# Reading a binding site around Arg122: a minibinder for a Corynebacterium FMN reductase

What would you place against an exposed arginine with a tyrosine and a leucine close by? The target's Arg122 poses that problem. It sits in a loop, and the neighbouring helices supply Ala124, Leu125, Glu128 and Tyr129. Farther along the site come Ser152, Asp153 and Tyr158, then Ala161, Arg165 and Arg168. The surface therefore mixes greasy patches, aromatic rings and charges of both signs.

The target is the LLM-partnered FMN reductase of the CE1759 family from Corynebacterium, possibly shown here as a single domain.

Target sequence: MRTIAIVHAGLSNPSSSRKLGEAIAARVEQHLSTHNEQTTIYLIELKDLGHDLVDMLIDCTTPSKKLQEAIDKVTQADALIAVTPVFQASYSGLFKMFFDVLDPQSLIKVPVIIASNAGSLRHALVLEYAVRPLFAYLRAAIVPTAVLVTPSDKTPEYQSALDSRIDRAASELVSLLIPSDTTLD

The binder is a 71-residue minibinder. At the start, its Phe3 and Glu7 meet Arg122, its Tyr14 and Phe50 rest against Leu125, and its Arg55 reaches Ser152, Asp153 and Tyr158.

Starting design: EEFTQYELNLQEHYLQYRVRPEGNDLGRRALQRYRALRAAGDDEAIEDLFAAVIRWRNGQISDAALEKYLR

The two are predicted to dock like this:
Amino acid sequence: MRTIAIVHAGLSNPSSSRKLGEAIAARVEQHLSTHNEQTTIYLIELKDLGHDLVDMLIDCTTPSKKLQEAIDKVTQADALIAVTPVFQASYSGLFKMFFDVLDPQSLIKVPVIIASNAGSLRHALVLEYAVRPLFAYLRAAIVPTAVLVTPSDKTPEYQSALDSRIDRAASELVSLLIPSDTTLD
Amino acid sequence: EEFTQYELNLQEHYLQYRVRPEGNDLGRRALQRYRALRAAGDDEAIEDLFAAVIRWRNGQISDAALEKYLR
Repeated sequence: MRTIAIVHAGLSNPSSSRKLGEAIAARVEQHLSTHNEQTTIYLIELKDLGHDLVDMLIDCTTPSKKLQEAIDKVTQADALIAVTPVFQASYSGLFKMFFDVLDPQSLIKVPVIIASNAGSLRHALVLEYAVRPLFAYLRAAIVPTAVLVTPSDKTPEYQSALDSRIDRAASELVSLLIPSDTTLD
Repeated sequence: EEFTQYELNLQEHYLQYRVRPEGNDLGRRALQRYRALRAAGDDEAIEDLFAAVIRWRNGQISDAALEKYLR
């Protein structure tokens, strides 16, 4: 049994960030099933936690019950899929606030896929220059393949390439969860 | 539409230091074309070139498709 947490900062219903997180998680689950591992997936929608996050950051030393449950699911998960829309050329404020309330040691060595949805490829560097540094500081085990999705990736020309990149990221994550057994040879 | 100087600096840094040579010289040529477009202030052409480089780096377009942006 492996637990995977999806944390996404999408605001709409349904959101592109949620859809991306779920697509990645489905491929991770698929890879884990080939190793006879069952998967439990927790979906954390940060839009539902916005007021709780602000209250904790400004006025409270104790998170609300709802926020504490989300924190526990993320920090106790075997792996994390972290998805942010691009706002102002960076990760969203909600995305940052959630990670600001975590114990700074809670994600050490945790396998993480970073992903983002953006309006255009002009923002392609957000994953390498904003999101990856956040998780690198937290010492997470960030997989090499980061996943960016734009509307142009949803065209017939690029959909297969997007699916392959999601599969590659998922495979990299599963390799961290189920390392190859040492051969006797 | 218009890129800030910060965005342009980041794009150029990426092209110079993060796009590795592949023996067909396309990464070097992309940087040269980028610099020419930046000097001309042609932000529309910069956006098209940068998107093509990203897709090429991700394996989504061929070398030949990228070359069309370098002319």

The structures and the binding outcomes described here are all computed; none has been measured. Each variant is compared with the parent sequence, meaning the best design so far, and its substitutions are kept only if it outperforms that parent in silico.

## Phe3Tyr/Tyr14Trp/Asn58Gln

What happens when the loop residue Phe3 becomes tyrosine, Tyr14 on helix 1 becomes tryptophan, and Asn58 on helix 3 becomes glutamine?

The variant outperforms the parent sequence in silico, and all three substitutions carry forward. Trp14 now lies against the target's Tyr129 as well as Leu125, perhaps because its larger aromatic surface covers more. Tyr3 keeps its predecessor's contact with Arg122. Gln58 still rests against Arg165 but loses the hydrogen bond Asn58 had, and the binder's Arg18 loses its salt bridge with Glu128. The gain belongs to the trio, not to any one member.

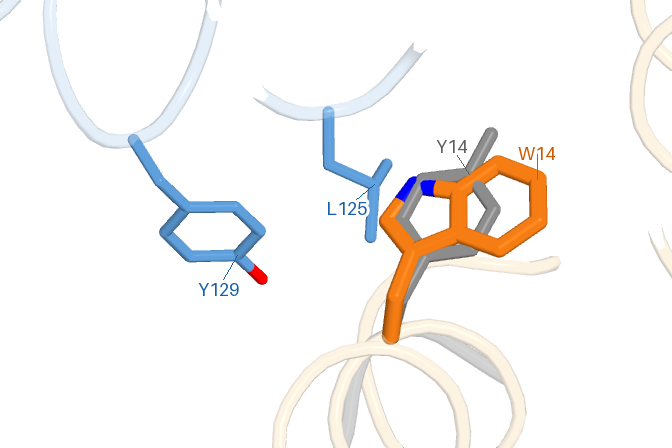
Close-up of Tyr14Trp, with the old side chain in gray, the new one in orange, and the target's Leu125 and Tyr129 in blue. Each close-up shows one of several predicted models, with close polar atoms joined by dashes; a bond that most other predictions lack is treated as absent in the text.

## Gln11Ile/Gly59Asp/Gln60Ala

Suppose Gln11 on helix 1 becomes isoleucine, while in the loop after helix 3 Gly59 becomes aspartate and Gln60 becomes alanine. Does the design improve?

Predicted binding is stronger, and the three substitutions join the parent sequence. Gly59 had no steady partner; Asp59 forms a salt bridge with the target's Arg168, a natural match of opposite charges that may contribute. The other two changes give something up: Gln11's hydrogen bond to the backbone of Arg122 disappears, and Ala60 keeps Tyr158 but not Ala161. Elsewhere, the binder's Arg18 regains its salt bridge with Glu128.

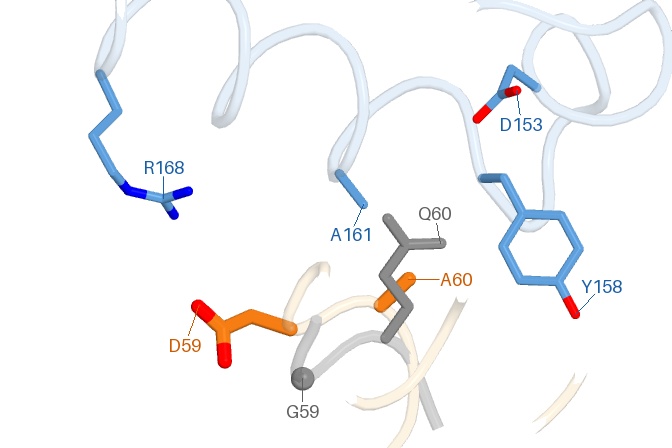
Close-up of Gln60Ala and Gly59Asp, with the target's Asp153, Tyr158, Ala161 and Arg168.

## Arg55Met/Asp59Trp

Can two charged residues, Arg55 on helix 3 and Asp59 in the loop, give way to methionine and tryptophan?

The predicted effect is strongly negative, so the parent sequence stands. Met55 still lies against the target's Leu121 and Tyr158, but Arg55's hydrogen bond to Ser152 and salt bridge with Asp153 are gone. Trp59 rests against Arg168 where Asp59 had paired with it. The likeliest reading is that contact through bulk doesn't replace matched charge here, though the two losses can't be weighed separately.

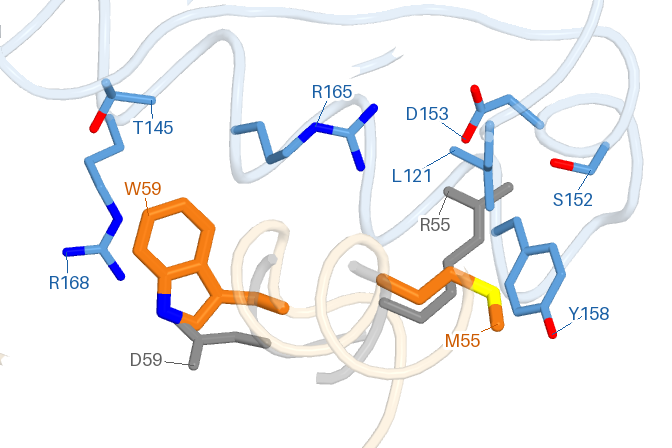
Close-up of Arg55Met and Asp59Trp, with the target's Leu121, Thr145, Ser152, Asp153, Tyr158, Arg165 and Arg168.

## Tyr3Phe/Asp59Gln/Ala60Pro

What if Tyr3 returns to phenylalanine, Asp59 becomes glutamine and Ala60 becomes proline?

This variant underperforms by a wide margin in silico, and none of its substitutions is kept. Phe3 holds its place against Arg122, and Pro60 even adds Ala161 to the existing contact with Tyr158. Gln59, however, finds no steady partner, plausibly because it lacks the negative charge that drew Arg168. The hydrogen bond from the binder's Gln58 to Arg165 is lost too. Which substitution does most of the harm remains open.

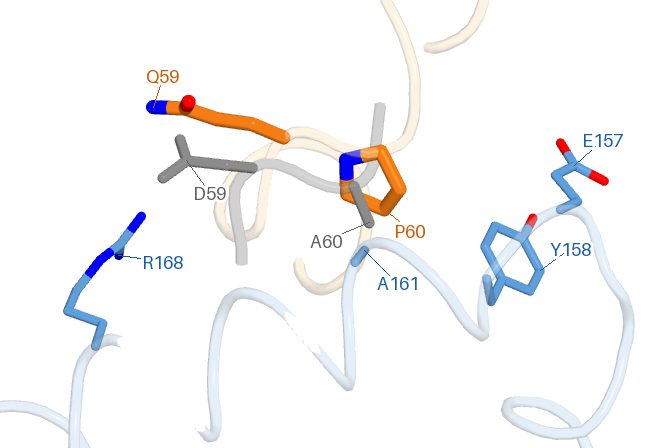
Close-up of Ala60Pro and Asp59Gln, with the target's Glu157, Tyr158, Ala161 and Arg168.

## Phe50Ile/Gln58Asn

Both of these positions are on helix 3. How does the design respond when Phe50 becomes isoleucine and Gln58 returns to asparagine?

Predicted binding is far weaker, and the parent sequence is retained. Asn58 keeps both the hydrogen bond to Arg165 and the contact with its side chain, so the visible damage is at position 50. There, Phe50 had covered Arg122 and Leu125, while Ile50 touches nothing steadily. A smaller side chain without an aromatic ring may simply fall short, although the pair was tested only together.

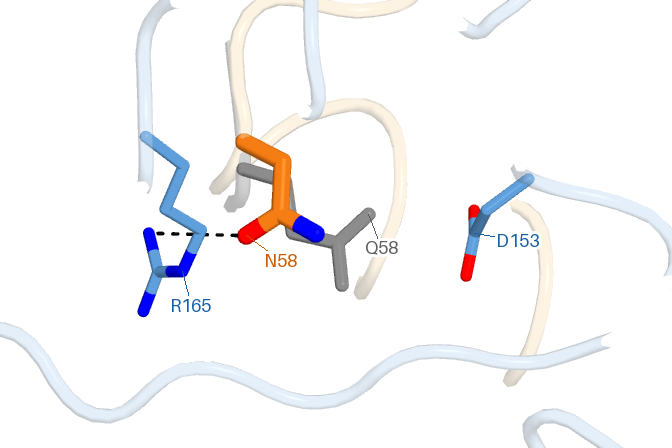
Close-up of Gln58Asn, with the target's Asp153 and Arg165.

## Glu7Asp/Arg55Leu/Gln58Asp

Glu7 on helix 1 becomes aspartate, and on helix 3 Arg55 becomes leucine and Gln58 becomes aspartate. Do the new charges pay their way?

They don't: the variant is predicted to weaken binding greatly, and the parent sequence carries on. Asp58 does gain salt bridges with the target's Arg165 and Arg168. Against that, Asp7 touches Arg122 without the salt bridge Glu7 made, and Leu55 keeps only Tyr158. Leucine has no charge to offer Asp153, which may be part of the cost, but three simultaneous changes leave the shares unknown.

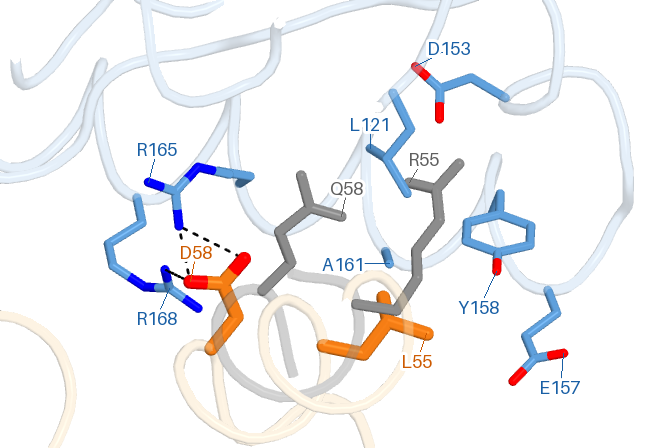
Close-up of Arg55Leu and Gln58Asp, with the target's Leu121, Asp153, Glu157, Tyr158, Ala161, Arg165 and Arg168.

## Ala51Asn/Ile54Val

Two more helix 3 residues change: Ala51 becomes asparagine and Ile54 becomes valine. What is the effect?

The variant is predicted to strengthen binding, and both substitutions enter the parent sequence. Ala51 only grazed the target's Leu121; the larger Asn51 rests firmly against it, which may help. Val54 keeps Ile54's contacts with Leu121 and Ala124 despite being smaller. The binder's Phe50 also picks up Ala124. The contacts don't show how the benefit divides between the two.

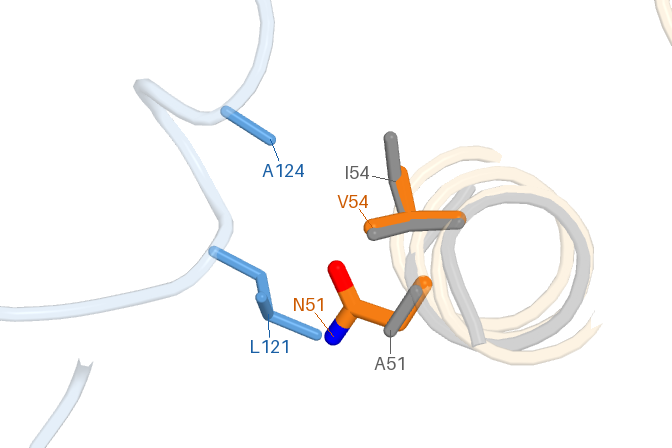
Close-up of Ile54Val and Ala51Asn, with the target's Leu121 and Ala124.

## Glu1Lys/Arg18His/Phe50Ile

What follows when Glu1 in the opening loop becomes lysine, Arg18 on helix 1 becomes histidine, and Phe50 becomes isoleucine?

In silico, this variant underperforms badly, leaving the parent sequence as it was. Each position loses something. Lys1 no longer makes the backbone hydrogen bond to Arg122, His18 keeps Tyr129 but not the salt bridge with Glu128, and Ile50 again has no steady contact where Phe50 met Arg122, Ala124 and Leu125. Placing positive Lys1 near positive Arg122 is probably unhelpful, but the blame can't be assigned.

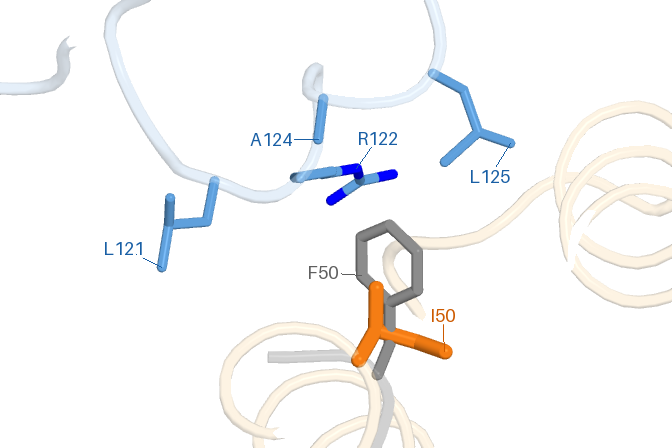
Close-up of Phe50Ile, with the target's Leu121, Arg122, Ala124 and Leu125.

## Leu10Phe/His13Pro

Would helix 1 tolerate phenylalanine in place of Leu10 together with proline in place of His13?

The predicted effect is negative and large, and the parent sequence doesn't change. Phe10 stays against the target's Tyr129 and gains a backbone hydrogen bond to it, yet loses Leu125. Pro13 merely grazes Tyr129, where His13 had both a hydrogen bond and a solid contact. Proline also tends to disrupt helices, a plausible source of trouble, though Leu10Phe wasn't tested without it.

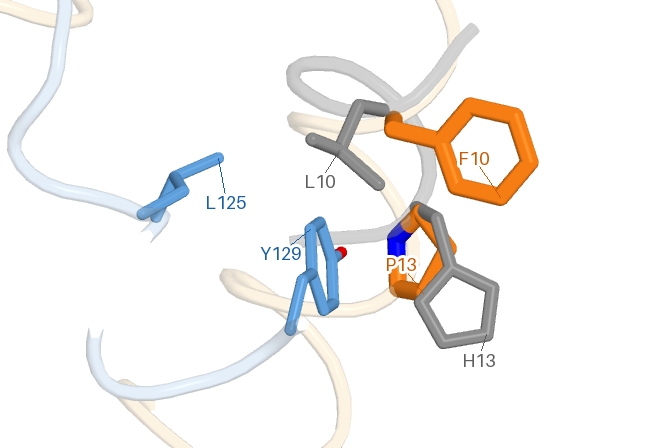
Close-up of Leu10Phe and His13Pro, with the target's Leu125 and Tyr129.

## Glu7Lys/Ile11Met

On helix 1, Glu7 becomes lysine and Ile11 becomes methionine. Does reversing a charge matter here?

Predicted binding is much weaker, so neither substitution is adopted. Position 11 looks almost unaffected, since both side chains only brush Leu125. Lys7 makes a hydrogen bond to the backbone of Arg122 but can't form Glu7's salt bridge, and two positive charges now sit close together. Repulsion may explain why the contacts of the binder's Glu1, Glu2 and Tyr3 with Arg122 vanish as well.

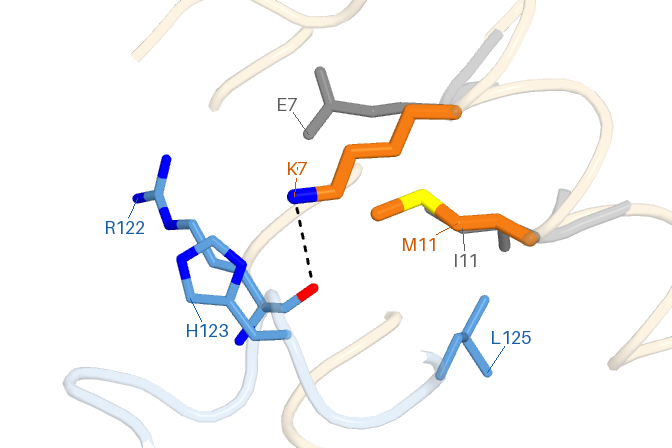
Close-up of Glu7Lys and Ile11Met, with the target's Arg122, His123 and Leu125.

## Arg55His/Asp59Leu

Could histidine serve at position 55, with leucine at position 59?

The variant falls far short of the parent sequence in silico, and the parent remains. His55 still lies against Leu121 and Tyr158 and adds a hydrogen bond to Tyr158, but it reaches neither Ser152 nor Asp153. Leu59 only skims Ala161 and Arg168. Leucine's lack of charge accounts for the lost salt bridge with Arg168, while the weight of each change stays unresolved.

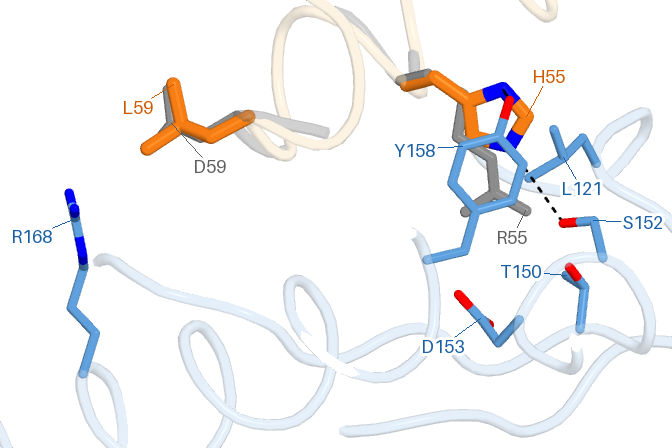
Close-up of Arg55His and Asp59Leu, with the target's Leu121, Thr150, Ser152, Asp153, Tyr158 and Arg168.

## Phe50Val/Asn51Ser/Asp59Asn

Three side chains are replaced here: Phe50 by valine, Asn51 by serine and Asp59 by asparagine. How does the trio fare?

It is predicted to weaken binding by a large margin, and the parent sequence is kept. Ser51 still rests against Leu121. Val50, by contrast, loses Arg122, Ala124 and Leu125 altogether, and Asn59 gives up the salt bridge with Arg168 for a glancing contact. Asparagine resembles aspartate in size but is neutral, which suggests that charge matters at position 59, without proving it.

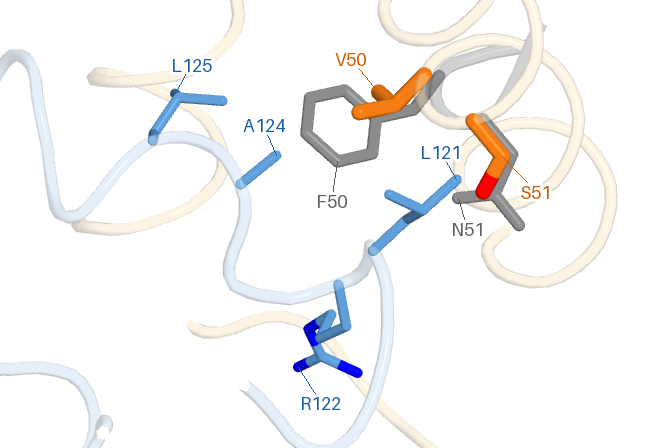
Close-up of Phe50Val and Asn51Ser, with the target's Leu121, Arg122, Ala124 and Leu125.

## Phe50His/Arg55Gln/Gln58Met

What if helix 3 takes histidine at position 50, glutamine at 55 and methionine at 58?

Predicted binding drops sharply, and all three substitutions are set aside. Met58 gathers greasy contacts with Tyr158 and Leu162 while staying against Arg165, but loses its hydrogen bond. His50 retains only Leu125. Gln55 keeps Leu121 alone; being neutral, it can't restore the salt bridge with Asp153. The extra contacts at position 58 evidently don't make up for the whole.

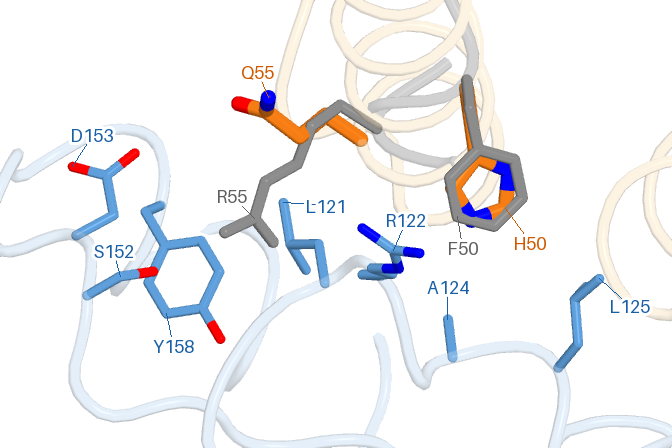
Close-up of Arg55Gln and Phe50His, with the target's Leu121, Arg122, Ala124, Leu125, Ser152, Asp153 and Tyr158.

## Tyr3Gln/Trp14Ile/Ala60Leu

Two aromatic residues go, as Tyr3 becomes glutamine and Trp14 becomes isoleucine, and Ala60 grows into leucine. Can the interface adapt?

Not well: the predicted effect is strongly negative, and the parent sequence holds. The binder shifts on the target. Gln3 has no steady contact, Ile14 loses Tyr129, and Leu60 trades Tyr158 for Asp153, Ala161 and Leu162. Losing two aromatic rings may loosen the fit around Arg122 and Tyr129, but the shift blurs any single cause.

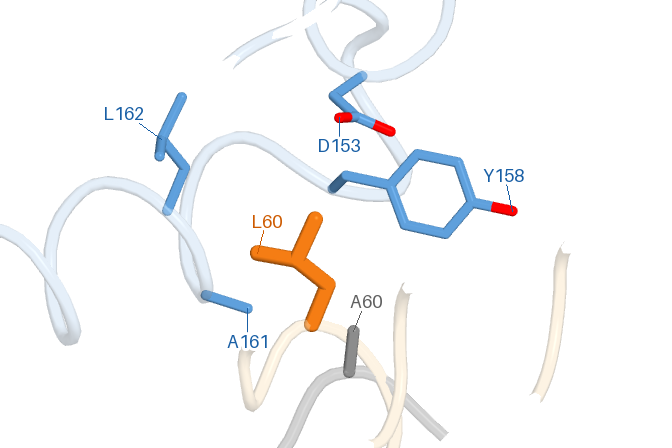
Close-up of Ala60Leu, with the target's Asp153, Tyr158, Ala161 and Leu162.

## Glu2Gln/Tyr3Asp/Arg55Trp

How does the design cope when Glu2 becomes glutamine, Tyr3 becomes aspartate and Arg55 becomes tryptophan?

The variant underperforms by a large margin in silico, so the parent sequence goes on unchanged. The model doesn't settle on a trustworthy placement for this binder, so its new contacts can't be read. What is at stake is clear from the parent: Glu2's backbone hydrogen bond to Arg122, Tyr3's contact with the same residue, and Arg55's links to Ser152 and Asp153. Tryptophan can't supply arginine's positive charge, one possible factor among several.

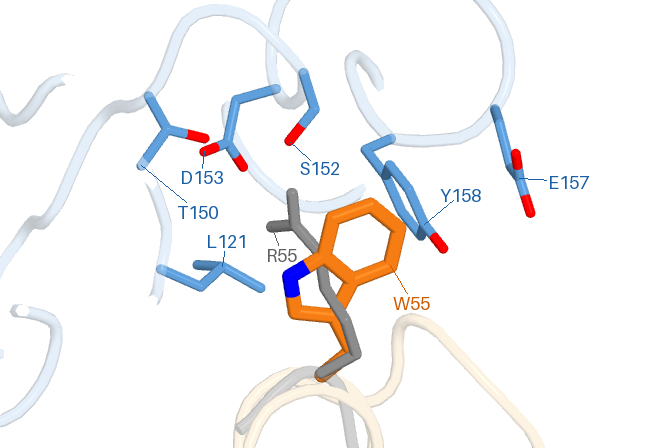
Close-up of Arg55Trp, with the variant laid onto the earlier design's pose and the target's Leu121, Thr150, Ser152, Asp153, Glu157 and Tyr158.

## Trp14Asn/Arg18Asn

Is asparagine acceptable at both Trp14 and Arg18 on helix 1?

Predicted binding is far weaker, and neither substitution is retained. Asn14 still meets Leu125 and Tyr129, although the backbone hydrogen bond to Tyr129 made at this position is lost. Asn18 has no steady contact: a neutral side chain can't replace Arg18's salt bridge with Glu128. Glu1 gains a salt bridge with Arg122, evidently not enough to compensate.

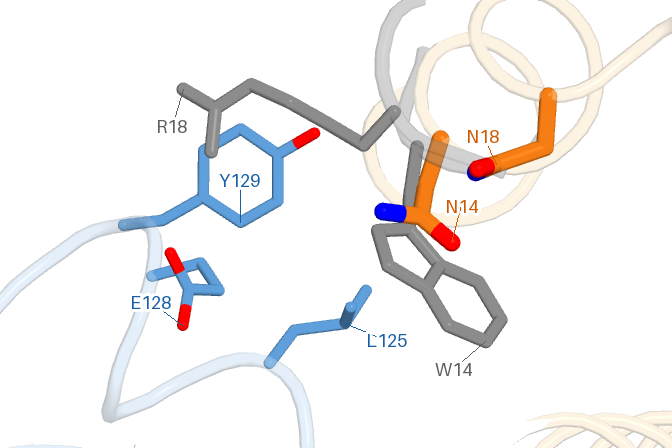
Close-up of Trp14Asn and Arg18Asn, with the target's Leu125, Glu128 and Tyr129.

## Val54Ala/Ala60Gly

Both substitutions trim a side chain, Val54 to alanine and Ala60 to glycine. Does so little atomic change matter?

It does, according to the model: the variant is predicted to weaken binding greatly, and the parent sequence survives. Ala54 only skims Leu121 and Ala124, which Val54 had covered, and Gly60 only skims Tyr158 and Ala161. Lost greasy surface is a reasonable explanation, with the split between the two positions unknown.

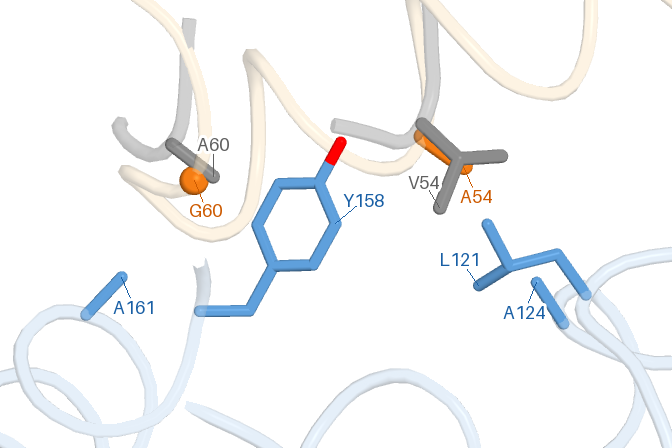
Close-up of Val54Ala and Ala60Gly, with the target's Leu121, Ala124, Tyr158 and Ala161.

## Glu7Gln/Arg18Asn/Ala60Lys

Finally, what do glutamine at position 7, asparagine at 18 and lysine at 60 do together?

The predicted effect is negative, again by a wide margin, and the parent sequence stays. Lys60 wins a salt bridge with Asp153, but the binder's Arg55 loses its own salt bridge there and its hydrogen bond to Ser152. Two positive side chains may be competing for one acidic partner. Meanwhile Gln7 and Asn18 give up the salt bridges with Arg122 and Glu128.

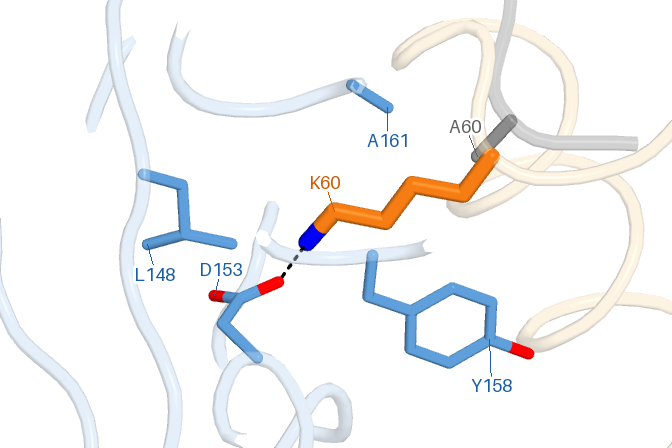
Close-up of Ala60Lys, with the target's Leu148, Asp153, Tyr158 and Ala161.

## The resulting design

The best design overall is the parent sequence that emerged from Ala51Asn/Ile54Val. It holds eight substitutions relative to the start, which it outperforms by a large margin in silico.

Final design: EEYTQYELNLIEHWLQYRVRPEGNDLGRRALQRYRALRAAGDDEAIEDLFNAVVRWRQDAISDAALEKYLR

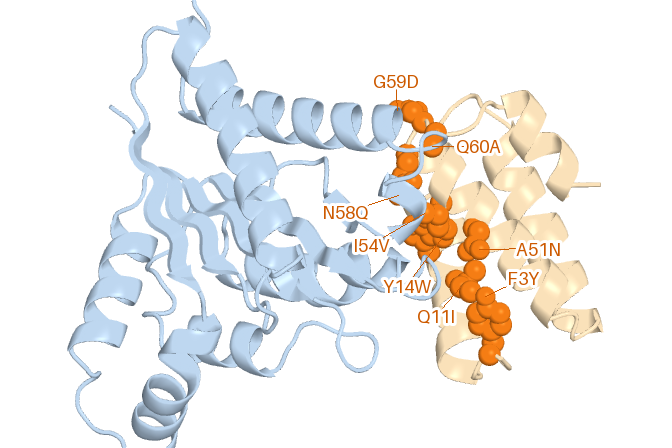
The whole final complex, with the target in pale blue, the binder in pale orange, and the side chains that differ from the start as orange spheres.

## What this target wants from a binder

The predictions favor matched charges at four binder positions: glutamate at 7 for Arg122, arginine at 18 for Glu128, arginine at 55 for Asp153 and Ser152, and aspartate at 59 for Arg168. Every replacement tried at these positions, once the charge was in place, came in a variant that fared far worse. Even the shorter aspartate at 7 did, so charge alone may not suffice.

They also favor aromatic residues where the site is greasy or offers Arg122: phenylalanine at 50, tryptophan at 14 and tyrosine at 3. The case for tyrosine over phenylalanine at 3 is weak, because both make the same contact. Between these anchors, modest side chains do well: valine at 54, asparagine at 51 and alanine at 60. Leucine at 10 and histidine at 13 serve Tyr129, while glutamine at 58 serves Arg165.

The predictions advise against neutral or reversed charges at the paired positions, small side chains at 50, proline at 13, and trimming 54 or 60. They also caution that a new contact, even a salt bridge, doesn't ensure a gain if established ones are lost. Because substitutions were always tested in groups, these preferences are well-supported guesses about individual positions, not isolated effects.